# Reading an antibody interface on a helix-turn-helix regulator

Target, a helix-turn-helix transcriptional regulator from Azospirillum: MSALTTRLRCRMDFLGLGVDETAVRVGVRYKVFSRYIAGTAKQNLHPDRFIRLCTVLAVTPDQAFGLAPMPGVDSDAPSDPDTCVSERIRASLSVLDASALRLAADLLESVAKGSVVQGVASHEVS

Starting antibody Fv, VH then VL: VH: QVQLQQPGSELVRPGASVKLSCKASGYDVTFNAVHWVKQRPGQGLEWIGNIYAFDDKINYNEKFKRKATLTVDTSSNTAYMELSSLTSEDSAVYFCTVLNGEYWGQGTSVTVSS VL: DVVMTQTPLSLPVSLGDQASISCRSSQSVLNSKGDTLLHWYLQKPGQSPKLLIYKVSRRFSGVPDRFSGSGSGTDFTLKISRVEAEDLGVYFCSQKTHTPITFGGGTKLEIK

Modelled complex:
């Protein structure tokens, strides 16, 4: 379950598609899609919505399920760091309790101290 | 498997127009932008613009705003770029590309010749 | 427009050498979502460009691990640890954060 949605999130990250944008294109309410793609929903998408999700992400169901390599997600090289690092971090954080989350936040803030995102409201053209 | 099919070459006269096609297969042009890129011999790559069929949004590089017209026919799954008032400066290879550059057409070589 | 400046313009190498290509943007290419949309392409003669590296350092599928990308801010580097014959061609960096999308002038990797 979470492996499928992790793969789909990494594909979305490669394409630069947010959860909001993807939900609109798939034709599913934001709340429903957000829970699904986070891996916390108890129900799968309807089959025709799942097929449309695959179309929107330009992948096959086989690629989504890991039966074939997914471009921009899977790697051939053992030392390749091309796994979706941001999604790996998010998945790791989702299983932490409050005290562990506080420690993780402090560590991430320390690492990011010299890297400040510019407050420019420019949007990605895709 | 995604493929973008472009004609190999077009020979056109100065002052005329040409409409270049980019036919997608294994990919629905409705849901993601189709980008167009120009490459003249010995020159780098220039982005012409993109088109989002899903929300009917077109973005042009200002340099090409009066040169290029982008359209999509979703029923044929084909993107088009029309180049008008052709001059020798328009002699180039024109690529279509999708999915953050994951797939590129093979390019159409346009030759403007008197 | 964001100017992308590549150096060198031509990079002669022997097979097996390490190669390093620099790309500098005239302004930050970090977007509002926190992504740096800096990509690298290889174009072999008579072919369309192929994506090698996206978002600075992420190797696209099928790209050998001898290719690596790095950088931050406005300075970016593509490295090839051991050049092979199939690596020869013209390398382009590109930024996709700002409209219009812009490309570097290219670096031709060629045999000495």
């Amino acid at each position: 379950m979470s492996a499928l949605t992790t793969r789909l999130r990494c594909r979305m990250d490669f394409l630069g598609l947010g959860v909001d944008e993807t939900a609109v294109r798939v034709g599913v309410r934001y709340k429903v899609f957000s829970r699904y793609i986070a891996g916390t929903a108890k129900q799968n998408l309807h089959p025709d919505r799942f097929i449309r999700l695959c179309t929107v992400l330009a992948v096959t169901p086989d690629q989504a399920f890991g039966l074939a390599p997914m471009p921009g997600v899977d790697s051939d090289a053992p030392s390749d760091p091309d796994t979706c690092v941001s999604e790996r971090i998010r998945a790791s954080l989702s299983v932490l309790d409050a005290s562990a989350l506080r420690l993780a936040a402090d560590l991430l803030e320390s690492v990011a101290k010299g890297s400040v995102v510019q407050g420019v409201a420019s949007h990605e053209v895709s | 498997q995604v493929q973008l099919q472009q004609p190999g070459s077009e020979l056109v006269r100065p002052g005329a127009s040409v409409k270049l096609s980019c036919k997608a297969s294994g990919y629905d042009v409705t849901f993601n932008a189709v980008h167009w890129v120009k490459q003249r011999p010995g020159q780098g790559l220039e982005w012409i613009g993109n088109i989002y069929a899903f929300d009917d949004k077109i973005n042009y590089n200002e340099k090409f705003k009066r040169k290029a017209t982008l359209t999509v026919d979703t029923s044929s799954n084909t993107a088009y770029m029309e180049l008008s008032s052709l001059t020798s400066e328009d002699s180039a290879v024109y690529f279509c590309t999708v999915l953050n550059g994951e797939y590129w057409g093979q390019g159409t070589s346009v030759t403007v010749s008197s | 427009d964001v100017v992308m400046t590549q150096t060198p313009l031509s990079l002669p190498v022997s097979l097996g050498d390490q190669a390093s290509i620099s790309c500098r943007s005239s302004q930050s290419v970090l977007n509002s979502k926190g992504d740096t949309l800096l990509h690298w392409y290889l174009q072999k003669p008579g072919q369309s460009p192929k994506l090698l590296i996206y978002k600075v350092s992420r190797r696209f599928s099928g790209v050998p691990d001898r290719f690596s990308g790095s950088g931050s801010g406005t300075d970016f580097t593509l490295k090839i640890s051991r050049v092979e014959a199939e690596d020869l061609g013209v390398y382009f960096c590109s930024q996709k954060t700002h409209t219009p999308i812009t490309f570097g002038g290219g670096t031709k990797l060629e045999i000495k």

Residues are numbered sequentially along each chain. Every structure and every binding outcome below is computed; nothing has been measured at the bench.

The site combines helices and loops. Target Phe14 is a greasy centre, with Leu15 and Ala58 nearby for packing. Around them sit charged residues: Arg11, Arg25 and Arg52 are positive, Asp13 negative. A loop from Met70 to Asp76 offers backbone groups for hydrogen bonds. In the starting design, VH covers mainly the arginines, Leu15 and Ala58, while VL covers Asp13 and the loop. Both chains touch Phe14.

## CDR-H2 and the VL framework

The first variant pairs VH tyrosine 52 to aspartate with VL leucine 37 to isoleucine. Model output for the pair: greatly improved binding to the target. Tyr52 has no steady target contact, whereas Asp52 forms a salt bridge with target Arg25, and VH Asp55 gains one too. VL residue 37 touches nothing before or after. The new negative charge opposite an arginine probably matters most. Both edits enter the working design.

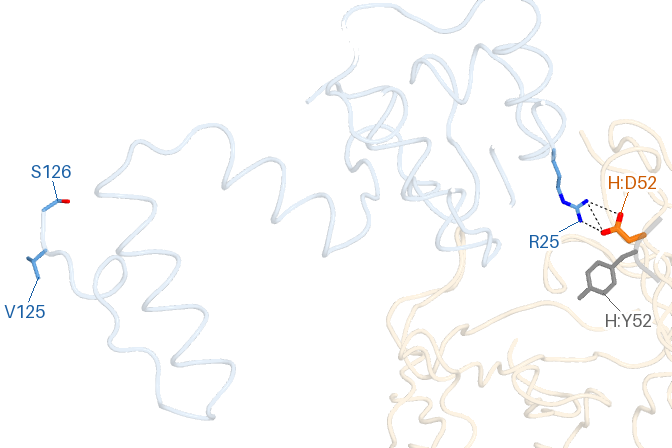
Close-up of VH tyrosine 52 to aspartate, with the old side chain gray, the new one orange, and target Arg25, Val125 and Ser126 blue. Here and below, any dashes link polar atoms that lie close in one sampled model; only those that persist from model to model count as bonds in the text.

Next come VH alanine 53 to proline and VL tyrosine 54 to tryptophan. Given these edits, the variant is expected to surpass the running best in binding the target. VL Tyr54 packs against Phe14; Trp54 covers Asp13 as well. VH residue 53 has no steady contact either way. The larger aromatic surface may help, though the proline's share is unknown. Both edits are kept.

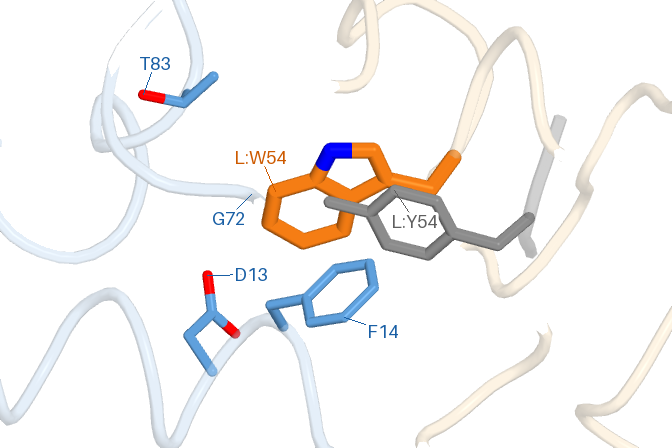
Close-up of VL tyrosine 54 to tryptophan, with target Asp13, Phe14, Gly72 and Thr83.

## CDR-L2, CDR-H1 and CDR-H3

This variant changes VL arginine 58 to phenylalanine and VL phenylalanine 60 to isoleucine. The entry for the pair lists its predicted effect on binding as unfavorable. Arg58 has a salt bridge with target Asp13, and Phe58 has no steady contact. Ile60 still packs on Phe14 and Gly72 but loses Pro71. Losing the positive charge beside Asp13 is a likely cost. The working design is unchanged.

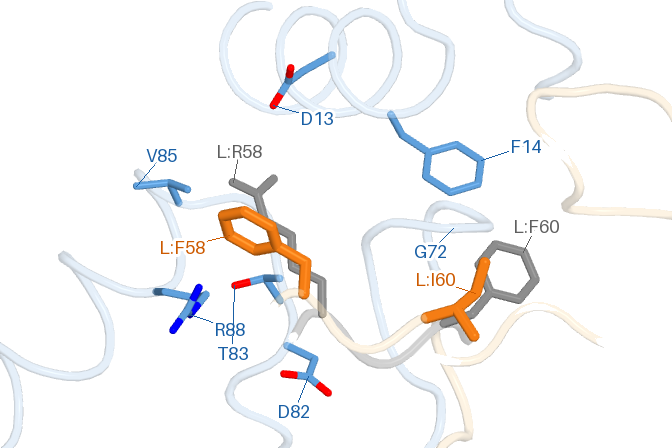
Close-up of VL phenylalanine 60 to isoleucine and arginine 58 to phenylalanine, with target Asp13, Phe14, Gly72, Asp82, Thr83, Val85 and Arg88.

Now VH asparagine 32 to threonine and VH asparagine 100 to lysine. What this pair does, basically, is reduce predicted binding, and by a lot. Asn32 hydrogen-bonds to the backbone of Val56, while Thr32 makes only marginal contact there and with Arg25. Asn100 hydrogen-bonds to the backbone of Phe14; Lys100 loses that bond but packs on Phe14 and Leu15. The two lost hydrogen bonds plausibly explain the drop. Neither edit is kept.

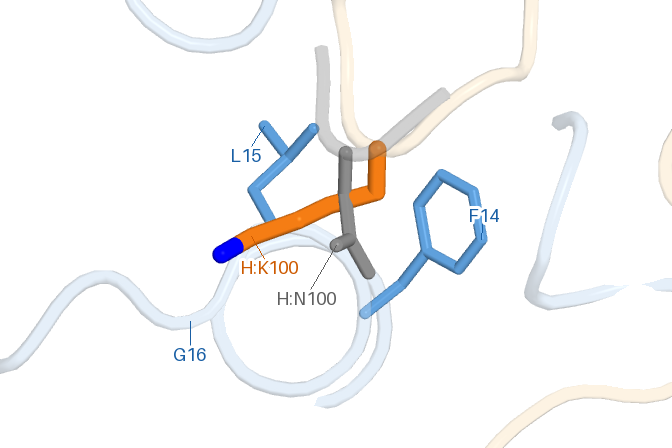
Close-up of VH asparagine 100 to lysine, with target Phe14, Leu15 and Gly16.

Then VH valine 29 to isoleucine and VL serine 61 to threonine. Predicted affinity after these edits stands above that of the running best. VL Ser61 hydrogen-bonds to the backbone of Gly72 and Asp74. Thr61 keeps both bonds, adds one to the backbone of Met70, and packs on Pro71 and Asp74. VH residue 29 has no steady contact in either form. Threonine keeps serine's hydroxyl and adds a methyl group, which suits these gains. Both edits join the working design.

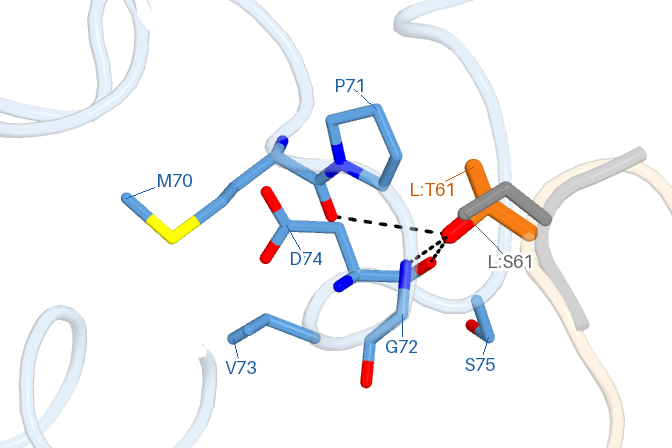
Close-up of VL serine 61 to threonine, with target Met70, Pro71, Gly72, Val73, Asp74 and Ser75.

The following variant carries VH phenylalanine 31 to arginine and VL phenylalanine 60 to leucine. The predicted effect on binding, judged against the running best, is a large reduction. Phe31 packs on Arg52, Thr55 and Val56, and its backbone hydrogen-bonds to Arg25. Arg31 keeps only the Thr55 packing and sits near Arg52. VL Leu60 touches Phe14 but no longer Pro71 or Gly72, and the pose shifts. Repulsion between two positive charges is a reasonable suspect. The working design stands.

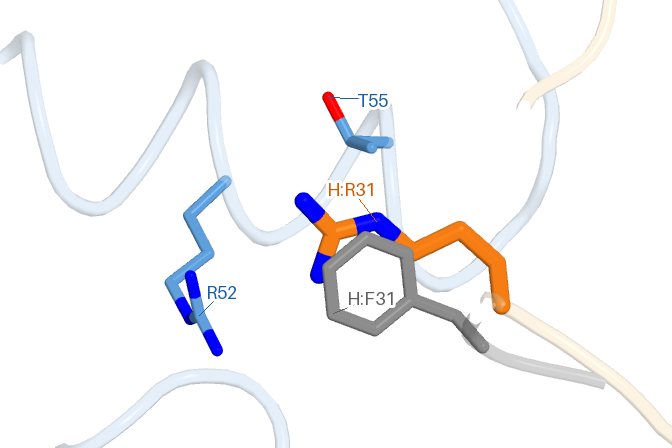
Close-up of VH phenylalanine 31 to arginine, the old binder laid onto the new pose, with target Arg52 and Thr55.

## CDR-H1 and CDR-H2 around Arg25

Here VH aspartate 52 becomes glycine and VH aspartate 55 becomes serine. Model output for the double edit: severely impaired binding to the target. Each aspartate has a salt bridge with Arg25; neither replacement has a steady contact, and the predicted pose is a different one. Removing both negative charges leaves Arg25 without its partners, a likely cause, though the pair cannot say which aspartate matters more. The edits are dropped.

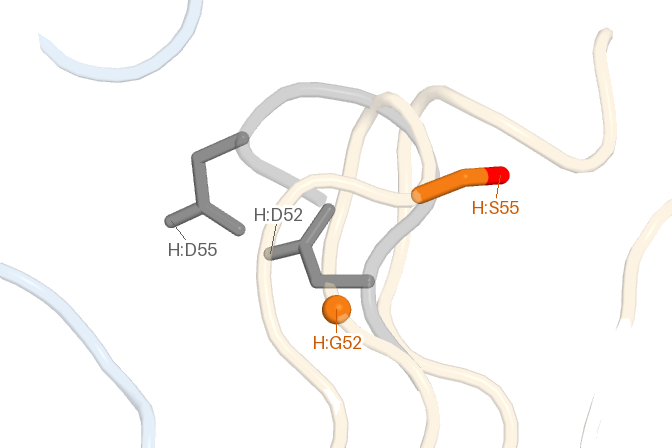
Close-up of VH aspartate 52 to glycine and aspartate 55 to serine, the old binder laid onto the new pose, where no target residue is close enough to be drawn.

Next, VH phenylalanine 31 to tyrosine with VH aspartate 52 to glutamine. Given this pair, the variant is expected to fall far short of the running best in binding the target. The pose is again different: Tyr31 now packs on Leu15 and Ala58, with its backbone hydrogen-bonded to Arg11, and Gln52 makes only slight contact with Phe14. Glutamine is polar but uncharged, so it cannot replace the salt bridge to Arg25. The working design is retained.

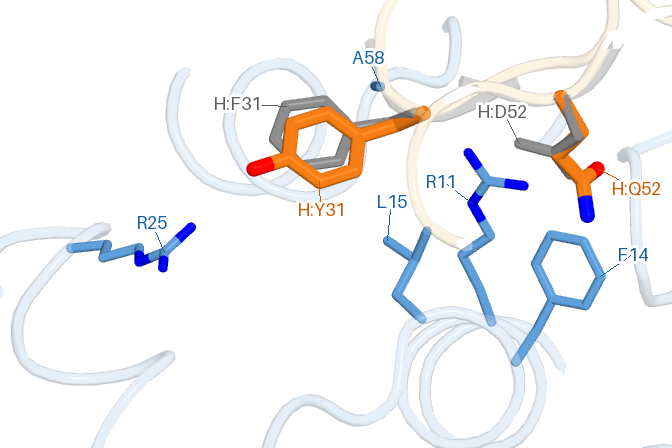
Close-up of VH phenylalanine 31 to tyrosine and aspartate 52 to glutamine, the old binder laid onto the new pose, with target Arg11, Phe14, Leu15, Arg25 and Ala58.

Phenylalanine 31 to tyrosine returns, this time with VH phenylalanine 54 to leucine. The entry for this pair lists its predicted effect on binding as unfavorable. Tyr31 keeps the backbone bond to Arg25 and the packing on Thr55 and Val56, but loses Arg52. Leu54 still packs on Arg25, though not on Val24. Leucine's smaller, non-aromatic side chain may account for part of this. Neither edit is carried forward.

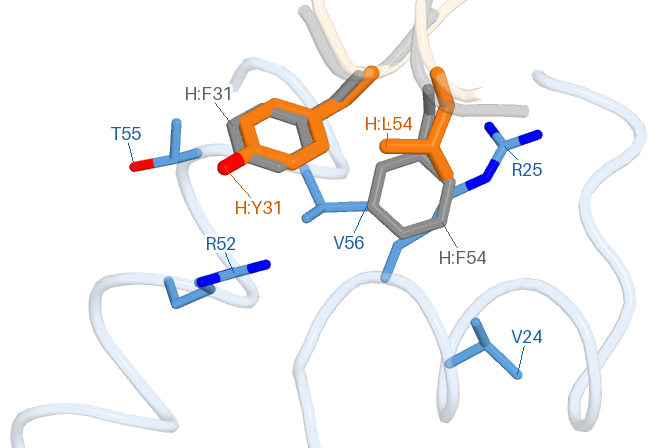
Close-up of VH phenylalanine 31 to tyrosine and phenylalanine 54 to leucine, with target Val24, Arg25, Arg52, Thr55 and Val56.

Another variant takes VH phenylalanine 54 to methionine and VL phenylalanine 60 to glycine. What the pair does, basically, is cut predicted binding sharply. Met54 keeps Arg25 but loses Val24. VL Phe60 packs on Phe14, Pro71 and Gly72, whereas Gly60 has just a faint contact with Ser75. Glycine has no side chain to fill that space, probably a major part of the loss. The working design stays put.

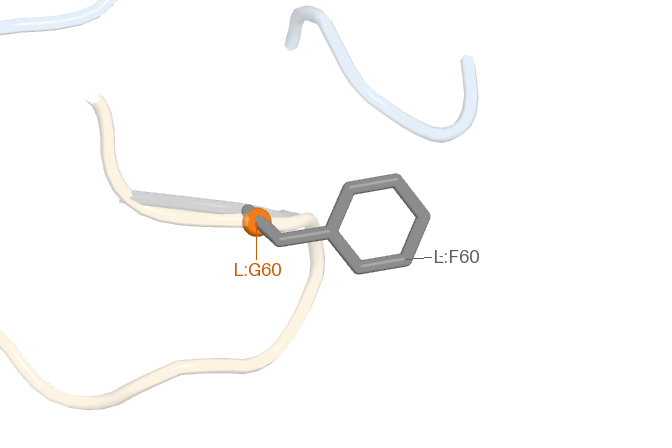
Close-up of VL phenylalanine 60 to glycine, the old binder laid onto the new pose, where no target residue is close enough to be drawn.

## CDR-H3 and the VL side of the site

VH tyrosine 27 to histidine is tried with VH leucine 99 to proline. Predicted affinity after these edits stands far below that of the running best. Yet His27 still packs on Ala58, and Pro99 still packs on Leu15 and Ala58. The one listed loss is VL Thr61's bond to the Met70 backbone, so the contacts don't really explain the size of the drop. Both edits are discarded.

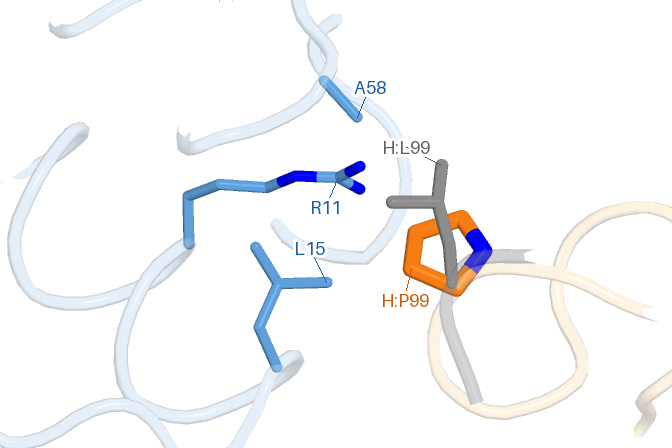
Close-up of VH leucine 99 to proline, with target Arg11, Leu15 and Ala58.

VH aspartate 52 to tyrosine and VL tryptophan 54 to tyrosine restore the starting residues at both positions. Their predicted effect on binding, judged against the running best, is a reduction. Tyr52 has only fleeting contact with Arg25 in place of the salt bridge. VL Tyr54 loses Asp13 but packs on Phe14 and Gly72 and hydrogen-bonds to the Gly72 backbone. The lost charge pairing is the likelier cost. Asp52 and Trp54 remain.

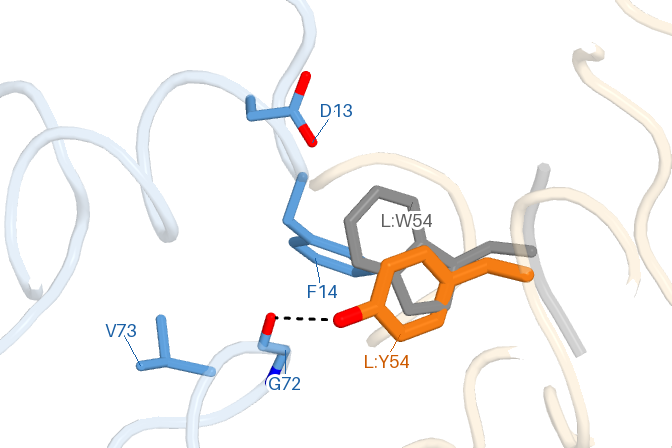
Close-up of VL tryptophan 54 to tyrosine, with target Asp13, Phe14, Gly72 and Val73.

The same VL edit, tryptophan 54 to tyrosine, now accompanies VH leucine 99 to aspartate. Model output for the pair: strongly impaired binding to the target. Leu99 packs on Leu15 and Ala58; Asp99 has no steady contact. VL Tyr54 again packs on Phe14 and bonds to the Gly72 backbone. A charged side chain is a poor match for the greasy Leu15 and Ala58, which probably hurts. The working design is untouched.

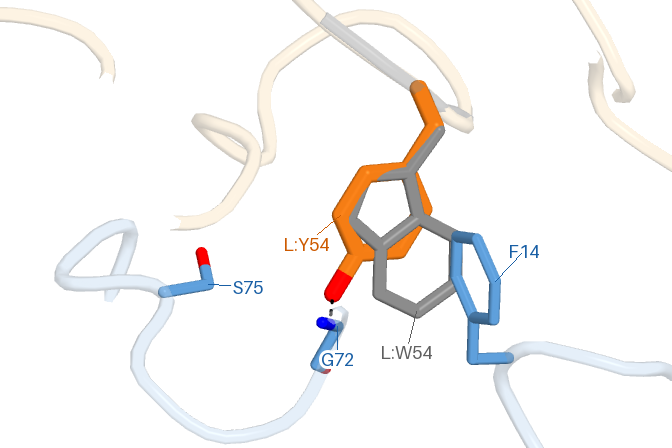
Close-up of VL tryptophan 54 to tyrosine, the old binder laid onto the new pose, with target Phe14, Gly72 and Ser75.

Next are VH tyrosine 27 to isoleucine and VH glutamate 102 to tyrosine. Given these edits, the variant is expected to fall far short of the running best in binding the target. Ile27 still packs on Ala58. Glu102 has a salt bridge with Arg11 and packs on Phe14 and Pro71; Tyr102 packs on Phe14 and Leu15 and bonds to the Phe14 backbone. The pose shifts, and VH Asn100 loses its Phe14 contacts. Giving up the negative charge opposite Arg11 is a plausible cause. Neither edit is adopted.

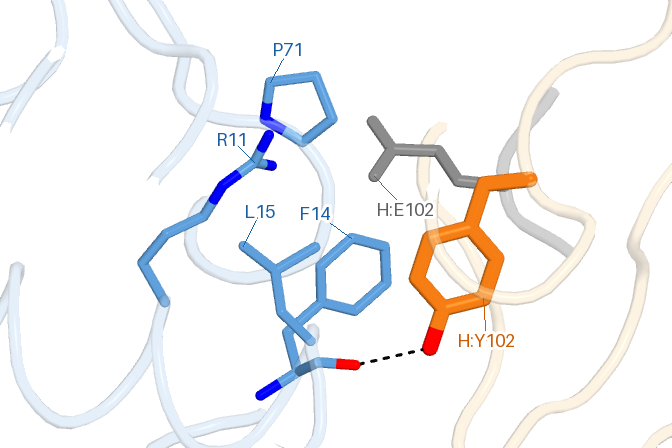
Close-up of VH glutamate 102 to tyrosine, with target Arg11, Phe14, Leu15 and Pro71.

VH aspartate 52 to glutamate goes with VH leucine 99 to alanine. The entry for the pair lists its predicted effect on binding as unfavorable. Glu52 keeps the charge, yet its contact with Arg25 is marginal and the salt bridge is gone. Ala99 has only weak contact with Phe14 and Leu15. Glutamate's extra length and alanine's small size may both count. The working design holds.

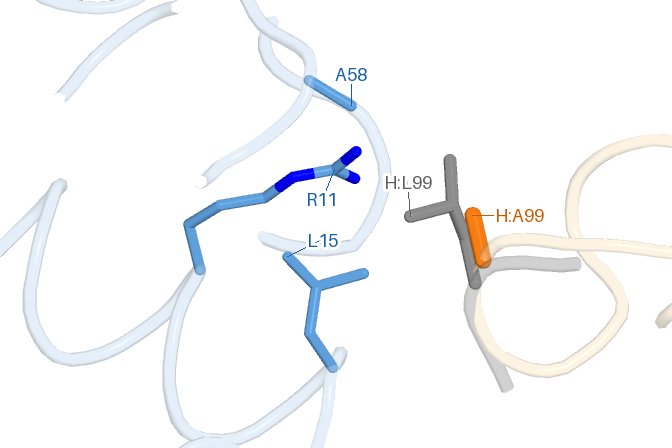
Close-up of VH leucine 99 to alanine, with target Arg11, Leu15 and Ala58.

VH leucine 99 to phenylalanine is combined with VL threonine 61 to proline. What this pair does, basically, is greatly reduce predicted binding. Phe99 keeps the packing on Leu15 and Ala58. Pro61 packs on Pro71 but loses Asp74 and all three backbone hydrogen bonds, and the pose shifts. Proline lacks threonine's hydroxyl, which fits those losses. Leu99 and Thr61 stay.

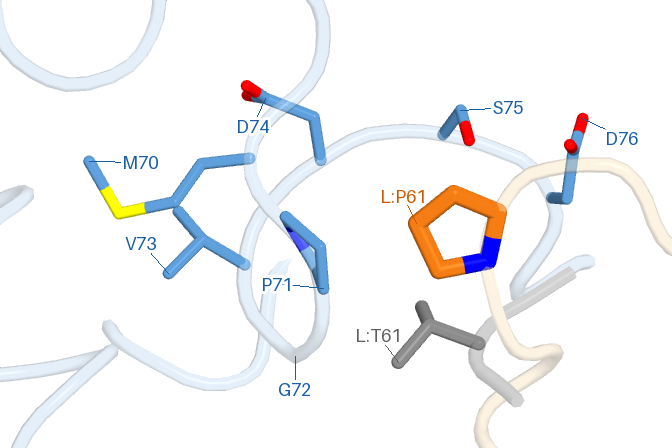
Close-up of VL threonine 61 to proline, with target Met70, Pro71, Gly72, Val73, Asp74, Ser75 and Asp76.

VH phenylalanine 31 to glutamine is paired with VL tryptophan 54 to leucine. Predicted affinity after these edits stands far below that of the running best. Gln31 keeps the backbone bond to Arg25 and gains a hydrogen bond to Arg52, but loses the packing on Arg52, Thr55 and Val56. VL Leu54 touches Phe14 and no longer Asp13. Swapping two aromatics for smaller side chains likely costs packing. The working design is kept.

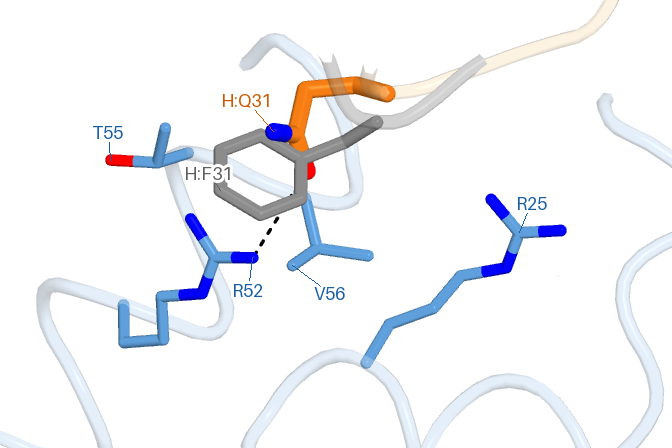
Close-up of VH phenylalanine 31 to glutamine, with target Arg25, Arg52, Thr55 and Val56.

## The resulting design

The best design overall is the one reached with VH isoleucine 29 and VL threonine 61. It also carries VH Asp52 and Pro53, and VL Ile37 and Trp54. It is predicted to bind far better than the start.

Final antibody Fv, VH then VL: VH: QVQLQQPGSELVRPGASVKLSCKASGYDITFNAVHWVKQRPGQGLEWIGNIDPFDDKINYNEKFKRKATLTVDTSSNTAYMELSSLTSEDSAVYFCTVLNGEYWGQGTSVTVSS VL: DVVMTQTPLSLPVSLGDQASISCRSSQSVLNSKGDTILHWYLQKPGQSPKLLIWKVSRRFTGVPDRFSGSGSGTDFTLKISRVEAEDLGVYFCSQKTHTPITFGGGTKLEIK

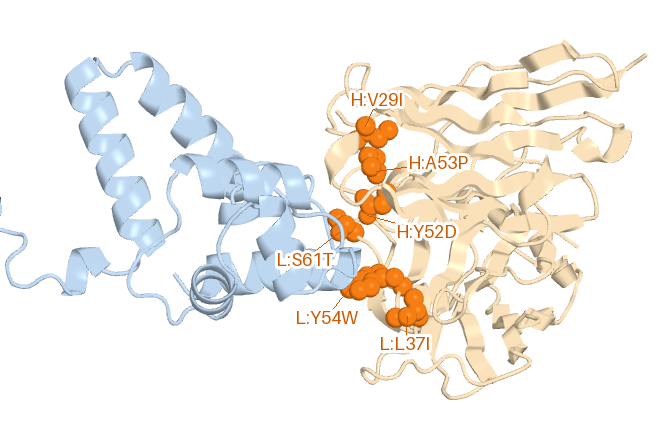
The whole final complex, with the target pale blue, the binder pale orange, and side chains that differ from the start as orange spheres.

## What this target wants from a binder

The predictions favor negative charge opposite the target's arginines: VH Asp52 and Asp55 at Arg25, and Glu102 at Arg11. At position 52, aspartate is favored over tyrosine, glycine, glutamine and even glutamate, so placement seems to matter as well as charge. On the VL side, Arg58 and Lys55 answer Asp13; Lys55 was never varied.

Aromatic side chains are favored at VH 31 and 54 and at VL 54 and 60. At VH 31, phenylalanine looks preferable even to tyrosine, and arginine is best avoided near Arg52. VH 99 favors leucine: aspartate and alanine lose packing, while phenylalanine and proline keep it and still do worse, for reasons the contacts leave open.

Polar side chains that reach backbone groups also look valuable: VH Asn32 and Asn100, and VL Thr61, where proline should be avoided. Nearly all these lessons come from paired edits, so each position's own share remains uncertain.